The target was an Ish1 domain-containing protein from Micrococcales.

Target sequence: MAPKIHTPVKGFTGTVAGVTFADGTGETDDEGAIAYFERHGYTIDDEPPAFPDGEPTDAWKVAQLKAYAAAHGIDLGSASNKDEIVKGITDAKAPPA

Starting binder: SLSKRERRRAWRRIKRKLRRAIKRLAKGMSKKDARVFKRVARRALRLAPGPVDALLRVQKSGKVPQKHLNAFHQAVENAMMD

Modelled complex:
């Protein structure tokens, strides 16, 4: 997912470095463009990590658990609540011998 | 990365381009808007230590419609890329 870029002034609409801005916001994952924007006073929003470091626990939000499963190729099937999702992740991982 | 001297030289080059761009942009505006835009933008170039500060000064004036601020912003970016 491409980071959001904010112009130094509010409300800008136009194209800069190949990125189209609307109301002061644009998106790009182009490394060269991001470096340009950082040098020129734009703000780069890094998205928060989709899930915490470490192994999933029932303290994680459902959205975080789903993101973890997707990143690790775990099919949650019809799991819909946290207990089912955590169990699906746990079952899919190789248990200790 | 650029030294302080190199950044100052770059800003002088950018300002020269922007003075030309202000004339060009003003020709596409109403006479009222052009008069206000030229006054505000030229003052911003005189006072600002750099292009981002110049943009902020023009916006802060509250006298330049958003469409002309967008055009000026685009001109600043074009001048910085060259």

All binding outcomes here are predictions drawn from computed structures of the complex, and nothing was measured.

The first mutant was E77L, in the binder's fourth helix. The glutamate lay against target V16 and Y42 and hydrogen-bonded to Y36 and Y42. By the model, the mutant was far less likely to bind than the starting design, which remained the baseline. It could not be placed reliably on the target, probably because leucine offers the tyrosine hydroxyls no hydrogen-bonding partner.

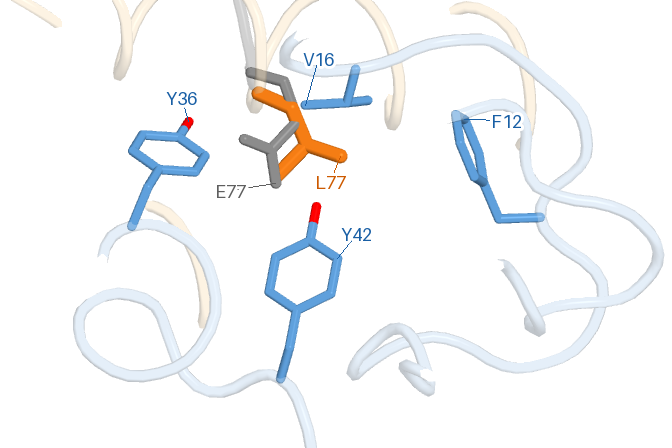
E77L is shown with the old side chain in gray, the new one in orange, and target F12, V16, Y36 and Y42 in blue. Here and below, any dashes link polar atoms that lie close in one sampled model; some don't hold up in repeat predictions, and the text doesn't count them.

L55N changed a leucine in the third helix that only grazed target V9. Binding became less likely in the model, and the baseline stood. The binder's position was again uncertain. So faint a contact hardly explains that, and the leucine may have mattered more to the binder's own packing.

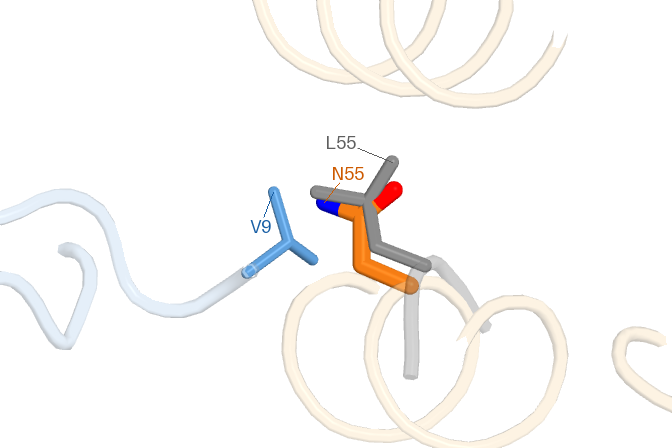
L55N is shown near target V9.

M80R replaced a fourth-helix methionine resting against target H40. The model rated this mutant more likely to bind, and it became the baseline. Arginine rested against the same histidine, so the contacts did not explain the gain, although a long side chain with a polar tip may suit this spot.

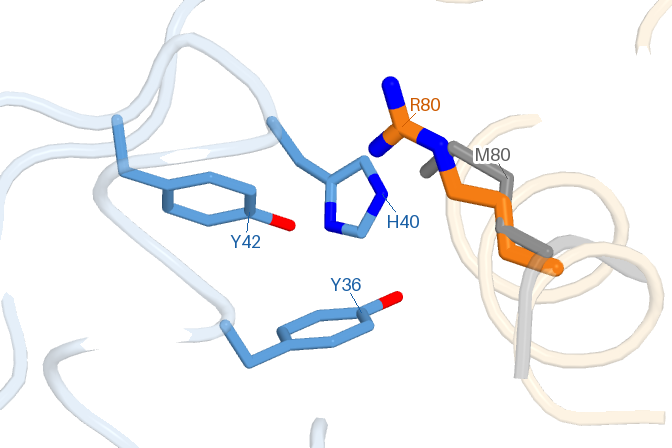
M80R is shown with target Y36, H40 and Y42.

L55V put a smaller, branched residue in place of the leucine at the fringe of target V9. The predicted chance of binding fell sharply, and leucine was kept. Valine made fuller contact with V9 and binder R80 gained a hydrogen bond to target H40, but binder E77 slipped off the side of target Y36. Valine's poor fit to helices may have outweighed the closer contact.

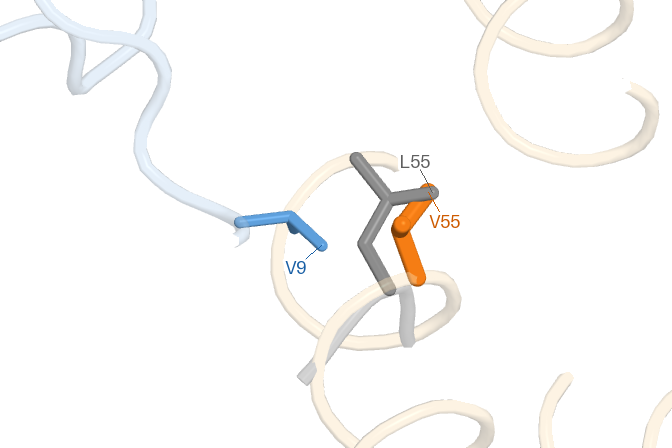
L55V is shown beside target V9.

E77D shortened the glutamate, which in this baseline lay against target V16, Y36 and Y42 and hydrogen-bonded to both tyrosines. The mutant was less likely to bind, by the model, and was dropped. Aspartate kept the hydrogen bonds and the V16 contact but no longer nestled against the tyrosines. New contacts from binder H73 to target P8, and from R80 to Y36 and the H40 backbone, did not compensate. Glutamate's length seemed to matter along with its carboxylate.

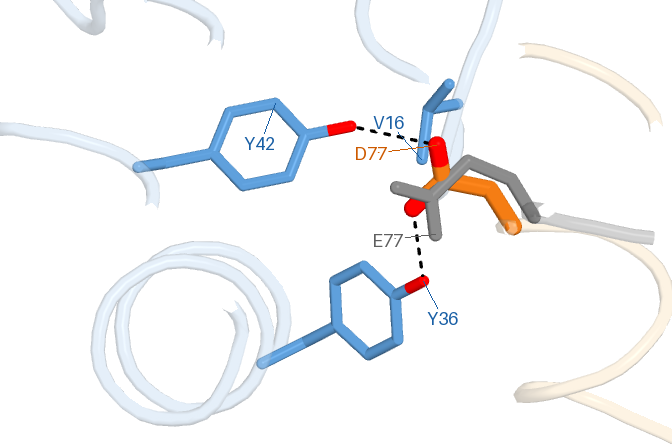
E77D is shown with target V16, Y36 and Y42.

E77A cut the same tyrosine-bound glutamate back to a methyl group. The model judged binding much less likely, so the baseline held. Alanine touched only target V16, although binder R80 picked up hydrogen bonds to H40. That alanine fared worse than aspartate suggested that the bonds to the tyrosines were a major part of this position's contribution.

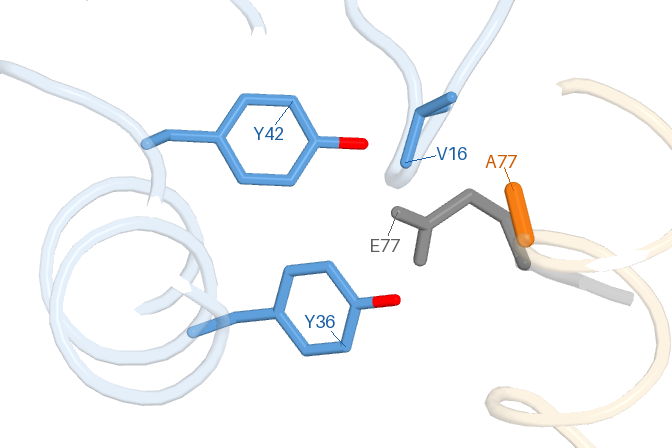
A close-up shows E77A and target V16, Y36 and Y42.

L55F introduced an aromatic ring where leucine brushed target V9. This mutant was far less likely to bind in the model and was set aside. No dependable arrangement of the complex emerged. With polar, smaller and larger replacements all losing ground, the site appeared to need leucine's particular shape, perhaps to seat the third helix.

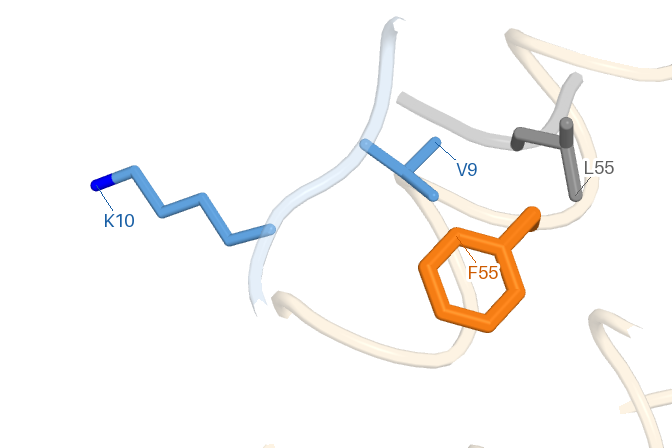
L55F is shown with target V9 and K10.

P51A changed a third-helix proline that had no persistent contact with the target. By the model, binding was more likely, and the substitution joined M80R in the baseline. Alanine made no persistent contact either, so any benefit was presumably indirect, perhaps a more accommodating backbone next to binder V52, which touched target P8.

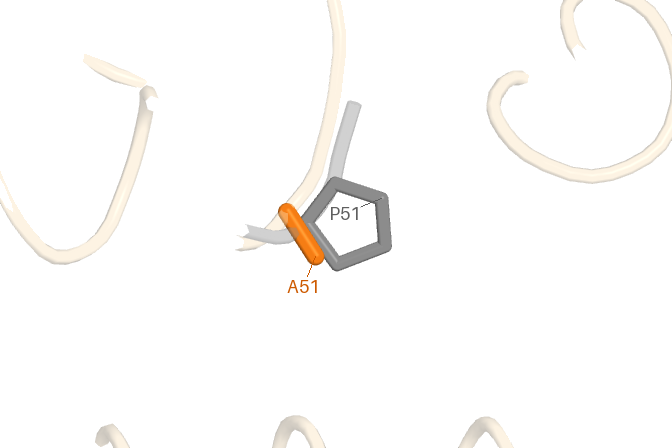
P51A is shown with no target residue close enough to draw.

E77V, R80H and M81Q came together in the fourth helix. E77 had engaged target V16 and the tyrosines, R80 had touched H40, and M81 had lain against A17 and Y36. The combination was predicted to be much less likely to bind and was discarded. The model could not settle on a position for the binder. Losing the glutamate was a plausible cause given the earlier mutants, but the three effects could not be separated.

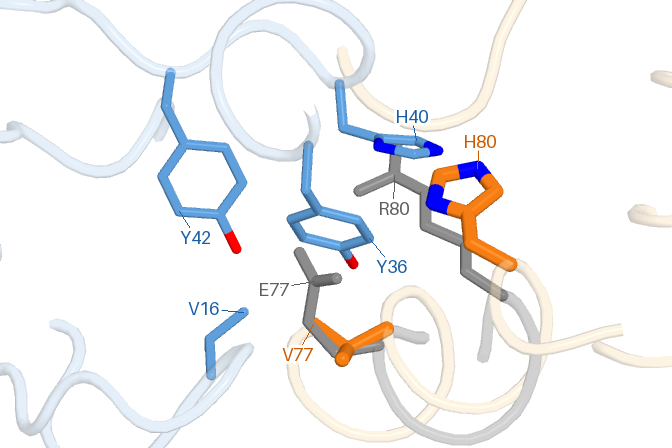
E77V and R80H are shown with target V16, Y36, H40 and Y42.

N78D added a negative charge at a fourth-helix position with no lasting target contact. The modelled likelihood of binding stayed about the same, and the baseline kept its asparagine. Aspartate also stayed clear of the target, which probably explained the indifference.

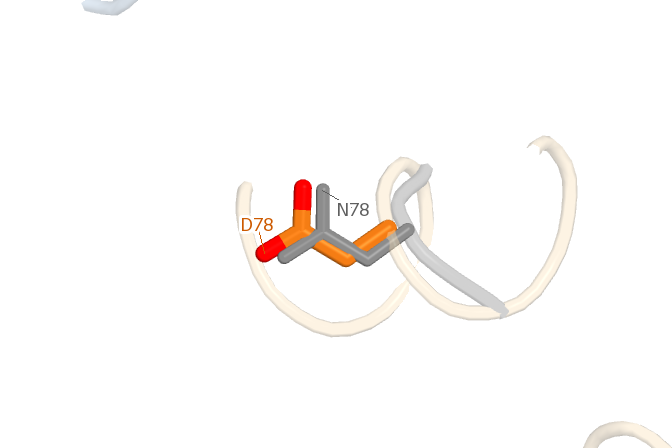
N78D is shown without target residues, none being near enough.

N70F replaced a fourth-helix asparagine lying against target F12. The model found this mutant far less likely to bind, and it went no further. The ring reached V9 and G11 as well as F12, but binder L56 and Q59 lost touch with V9, and Q66 lost its hydrogen bond to the G11 backbone. The added bulk apparently displaced its neighbors from the target loop.

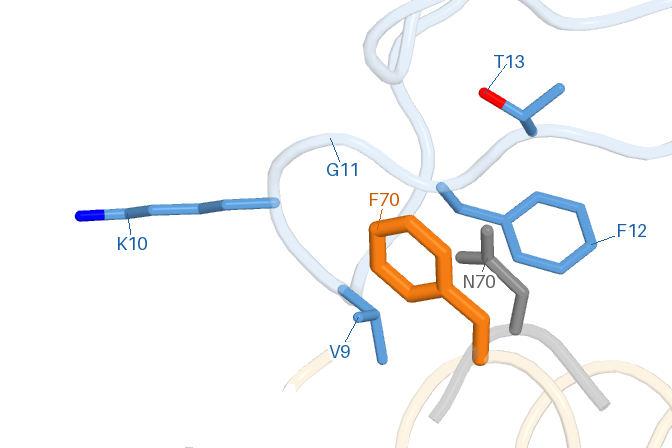
N70F is shown with target V9, K10, G11, F12 and T13.

H73F altered a histidine in the same helix that touched target T7 and F12 and hydrogen-bonded to Y42. Predicted binding became less likely, so histidine stayed. Phenylalanine spread across T7, P8, V9, F12 and Y42, and binder R80 gained a hydrogen bond to the target's H40 backbone, but the bond from position 73 to Y42 was gone. That polar link seemed worth more than broader hydrophobic coverage.

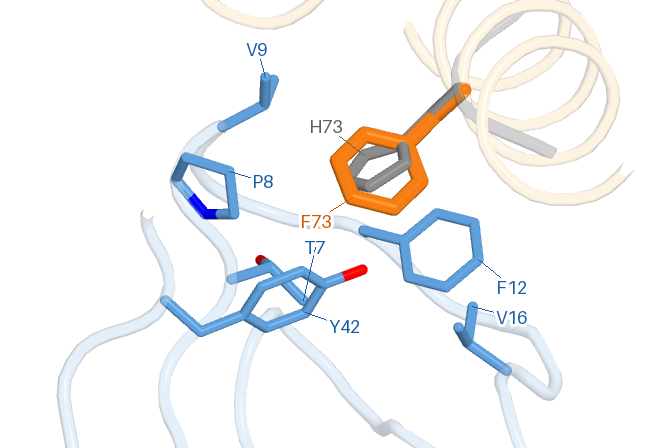
H73F is shown among target T7, P8, V9, F12, V16 and Y42.

V52M lengthened the third-helix valine that sat against target P8. By the model, the mutant was much less likely to bind, and the baseline was unchanged. Methionine still touched P8, so the contacts gave no explanation. A long, flexible side chain may simply have fitted less well than a compact one.

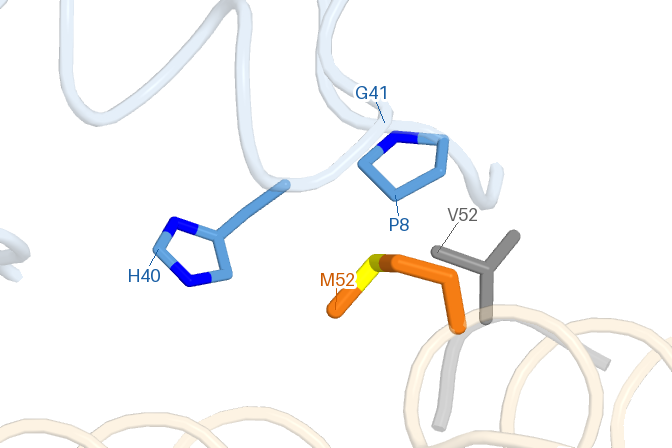
V52M is shown with target P8, H40 and G41.

R80Y exchanged the arginine against target H40 for an aromatic residue. This lowered the modelled likelihood of binding, and arginine was retained. Tyrosine kept the H40 contact and added Y36, so lost contact was not the problem. Arginine's charge or flexibility may have been the useful feature.

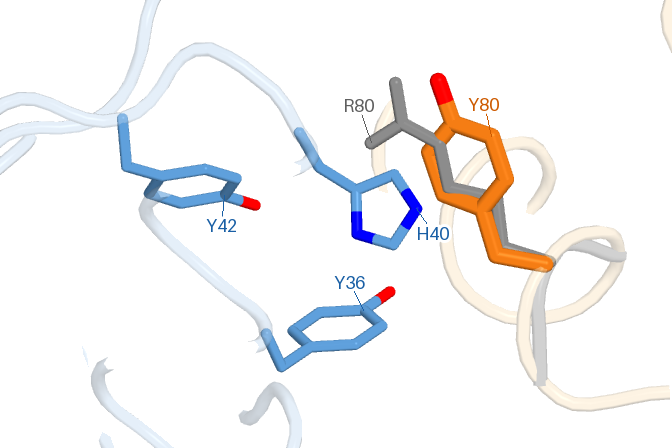
R80Y is shown with target Y36, H40 and Y42.

M81H replaced the methionine spanning target A17 and Y36. The mutant came out less likely to bind in the model and was not kept. Histidine touched Y36 but not A17, suggesting that a pliable nonpolar chain covered this patch better than a polar ring.

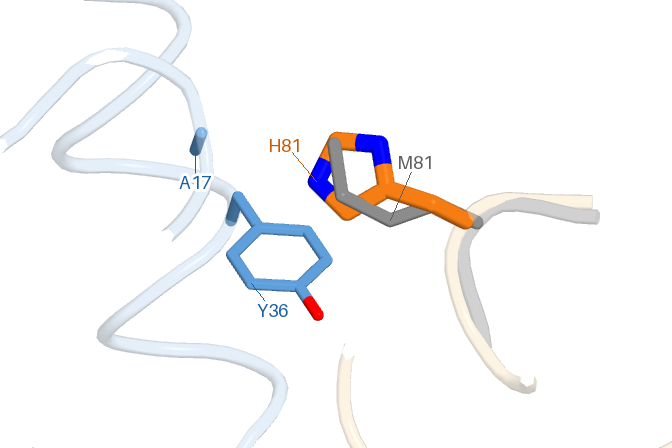
M81H is shown with target A17 and Y36.

Q59H changed a third-helix glutamine that touched target V9 and K10 and hydrogen-bonded to the K10 backbone. The model made binding less likely, leaving the baseline in place. Histidine held only V9, while binder H73 gained contact with target P8. The shorter, stiffer side chain probably could not reach the backbone as glutamine had.

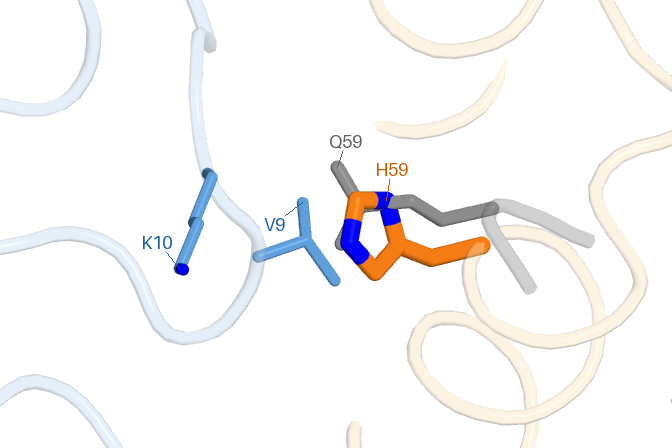
Q59H is shown beside target V9 and K10.

Q59W, H73F and M81L were combined, replacing binder residues that engaged target V9 and K10; T7, F12 and Y42; and A17 and Y36, respectively. Binding was predicted to be far less likely, and none was carried forward. Tryptophan kept V9 and the K10 backbone bond, leucine kept A17 and Y36, and phenylalanine again traded the Y42 bond for wider contact. Binder V52 left target P8, and Q66 no longer lay against G11. H73F alone had cost less, so the other substitutions probably added to the loss.

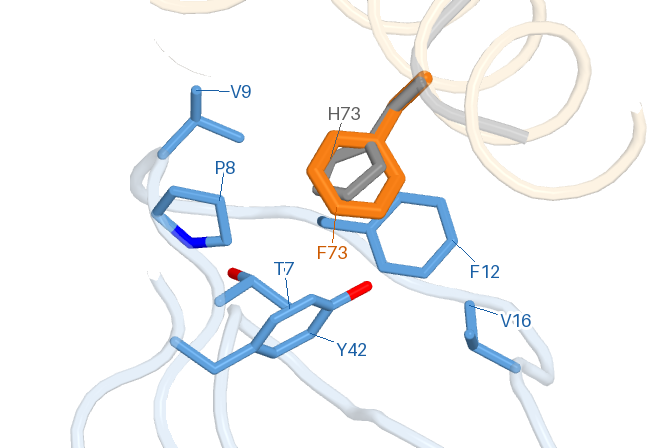
H73F from the triple mutant is shown with target T7, P8, V9, F12, V16 and Y42.

Another mutant carried V36A in the binder's second helix, L56K in its third and K63L in a loop. Of these, only L56 had steadily touched the target, at V9. The model considered the mutant more likely to bind, and all three entered the baseline. Lysine merely skimmed target P8 and V9, binder Q59 lost its V9 contact, and A36 and L63 made no lasting contacts. The interface did not explain the gain, and no single substitution could be credited.

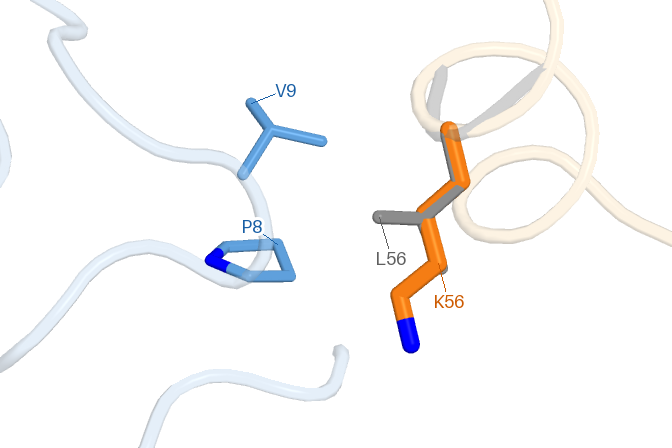
L56K is shown with target P8 and V9.

Q66R, R80K and M81G altered the fourth helix. Q66 had lain against target G11 and hydrogen-bonded to its backbone, R80 had touched H40, and M81 now covered V16, A17 and Y36. By the model, this mutant was far less likely to bind, and the baseline stood. R66 and G81 made no steady target contacts, and binder E77 no longer rested on Y36. Lysine kept H40 and hydrogen-bonded to it and Y36, while binder Q59, H73 and Q74 gained contacts with target V9, P8 and F12, respectively. The losses at 66 and 81 were plausible causes, though neither was tested alone.

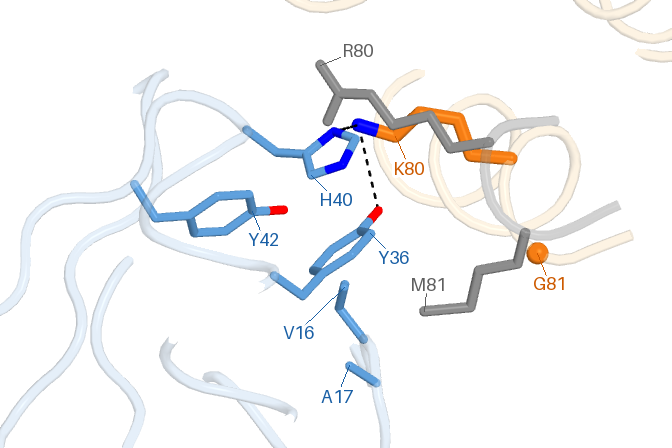
R80K and M81G are shown with target V16, A17, Y36, H40 and Y42.

The best design therefore carried V36A, P51A, L56K, K63L and M80R. It was predicted to be far more likely to bind than the start, with a confidently modelled interface.

Final binder: SLSKRERRRAWRRIKRKLRRAIKRLAKGMSKKDARAFKRVARRALRLAPGAVDALKRVQKSGLVPQKHLNAFHQAVENARMD

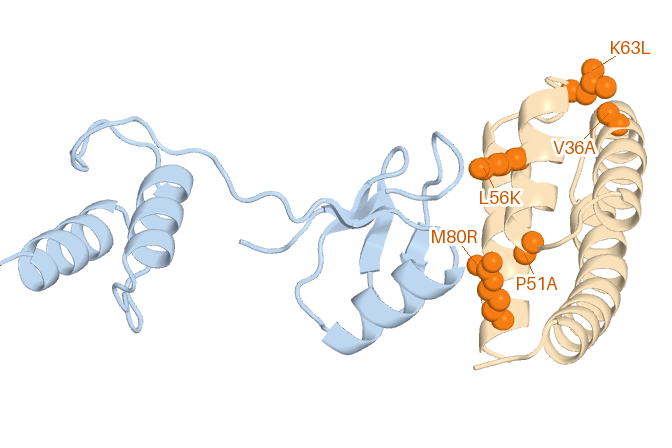
The final complex is shown with the target in pale blue, the binder in pale orange and the side chains that differ from the start as orange spheres.

For this target, the predictions favored a binder whose fourth helix carried most of the interface. At its center they favored glutamate at 77, long enough to lie against target Y36 and Y42 while hydrogen-bonding to them, and histidine at 73, also bonding to Y42. Arginine was preferred at 80, against target H40, and a flexible nonpolar methionine at 81, over V16, A17 and Y36. Along the target's loop and strand, the best model used amide side chains to bond to the backbone: binder Q59 to K10, Q66 to G11, N70 to T13 and Q74 to T15, the last never varied. In the third helix, the predictions favored a compact valine at 52 against target P8, leucine at 55 and alanine over proline at 51. They argued against shortening E77 or removing its carboxylate, lengthening V52, and putting larger or more hydrophobic aromatic rings at 55, 70, 73 or 80, even where those touched more of the target.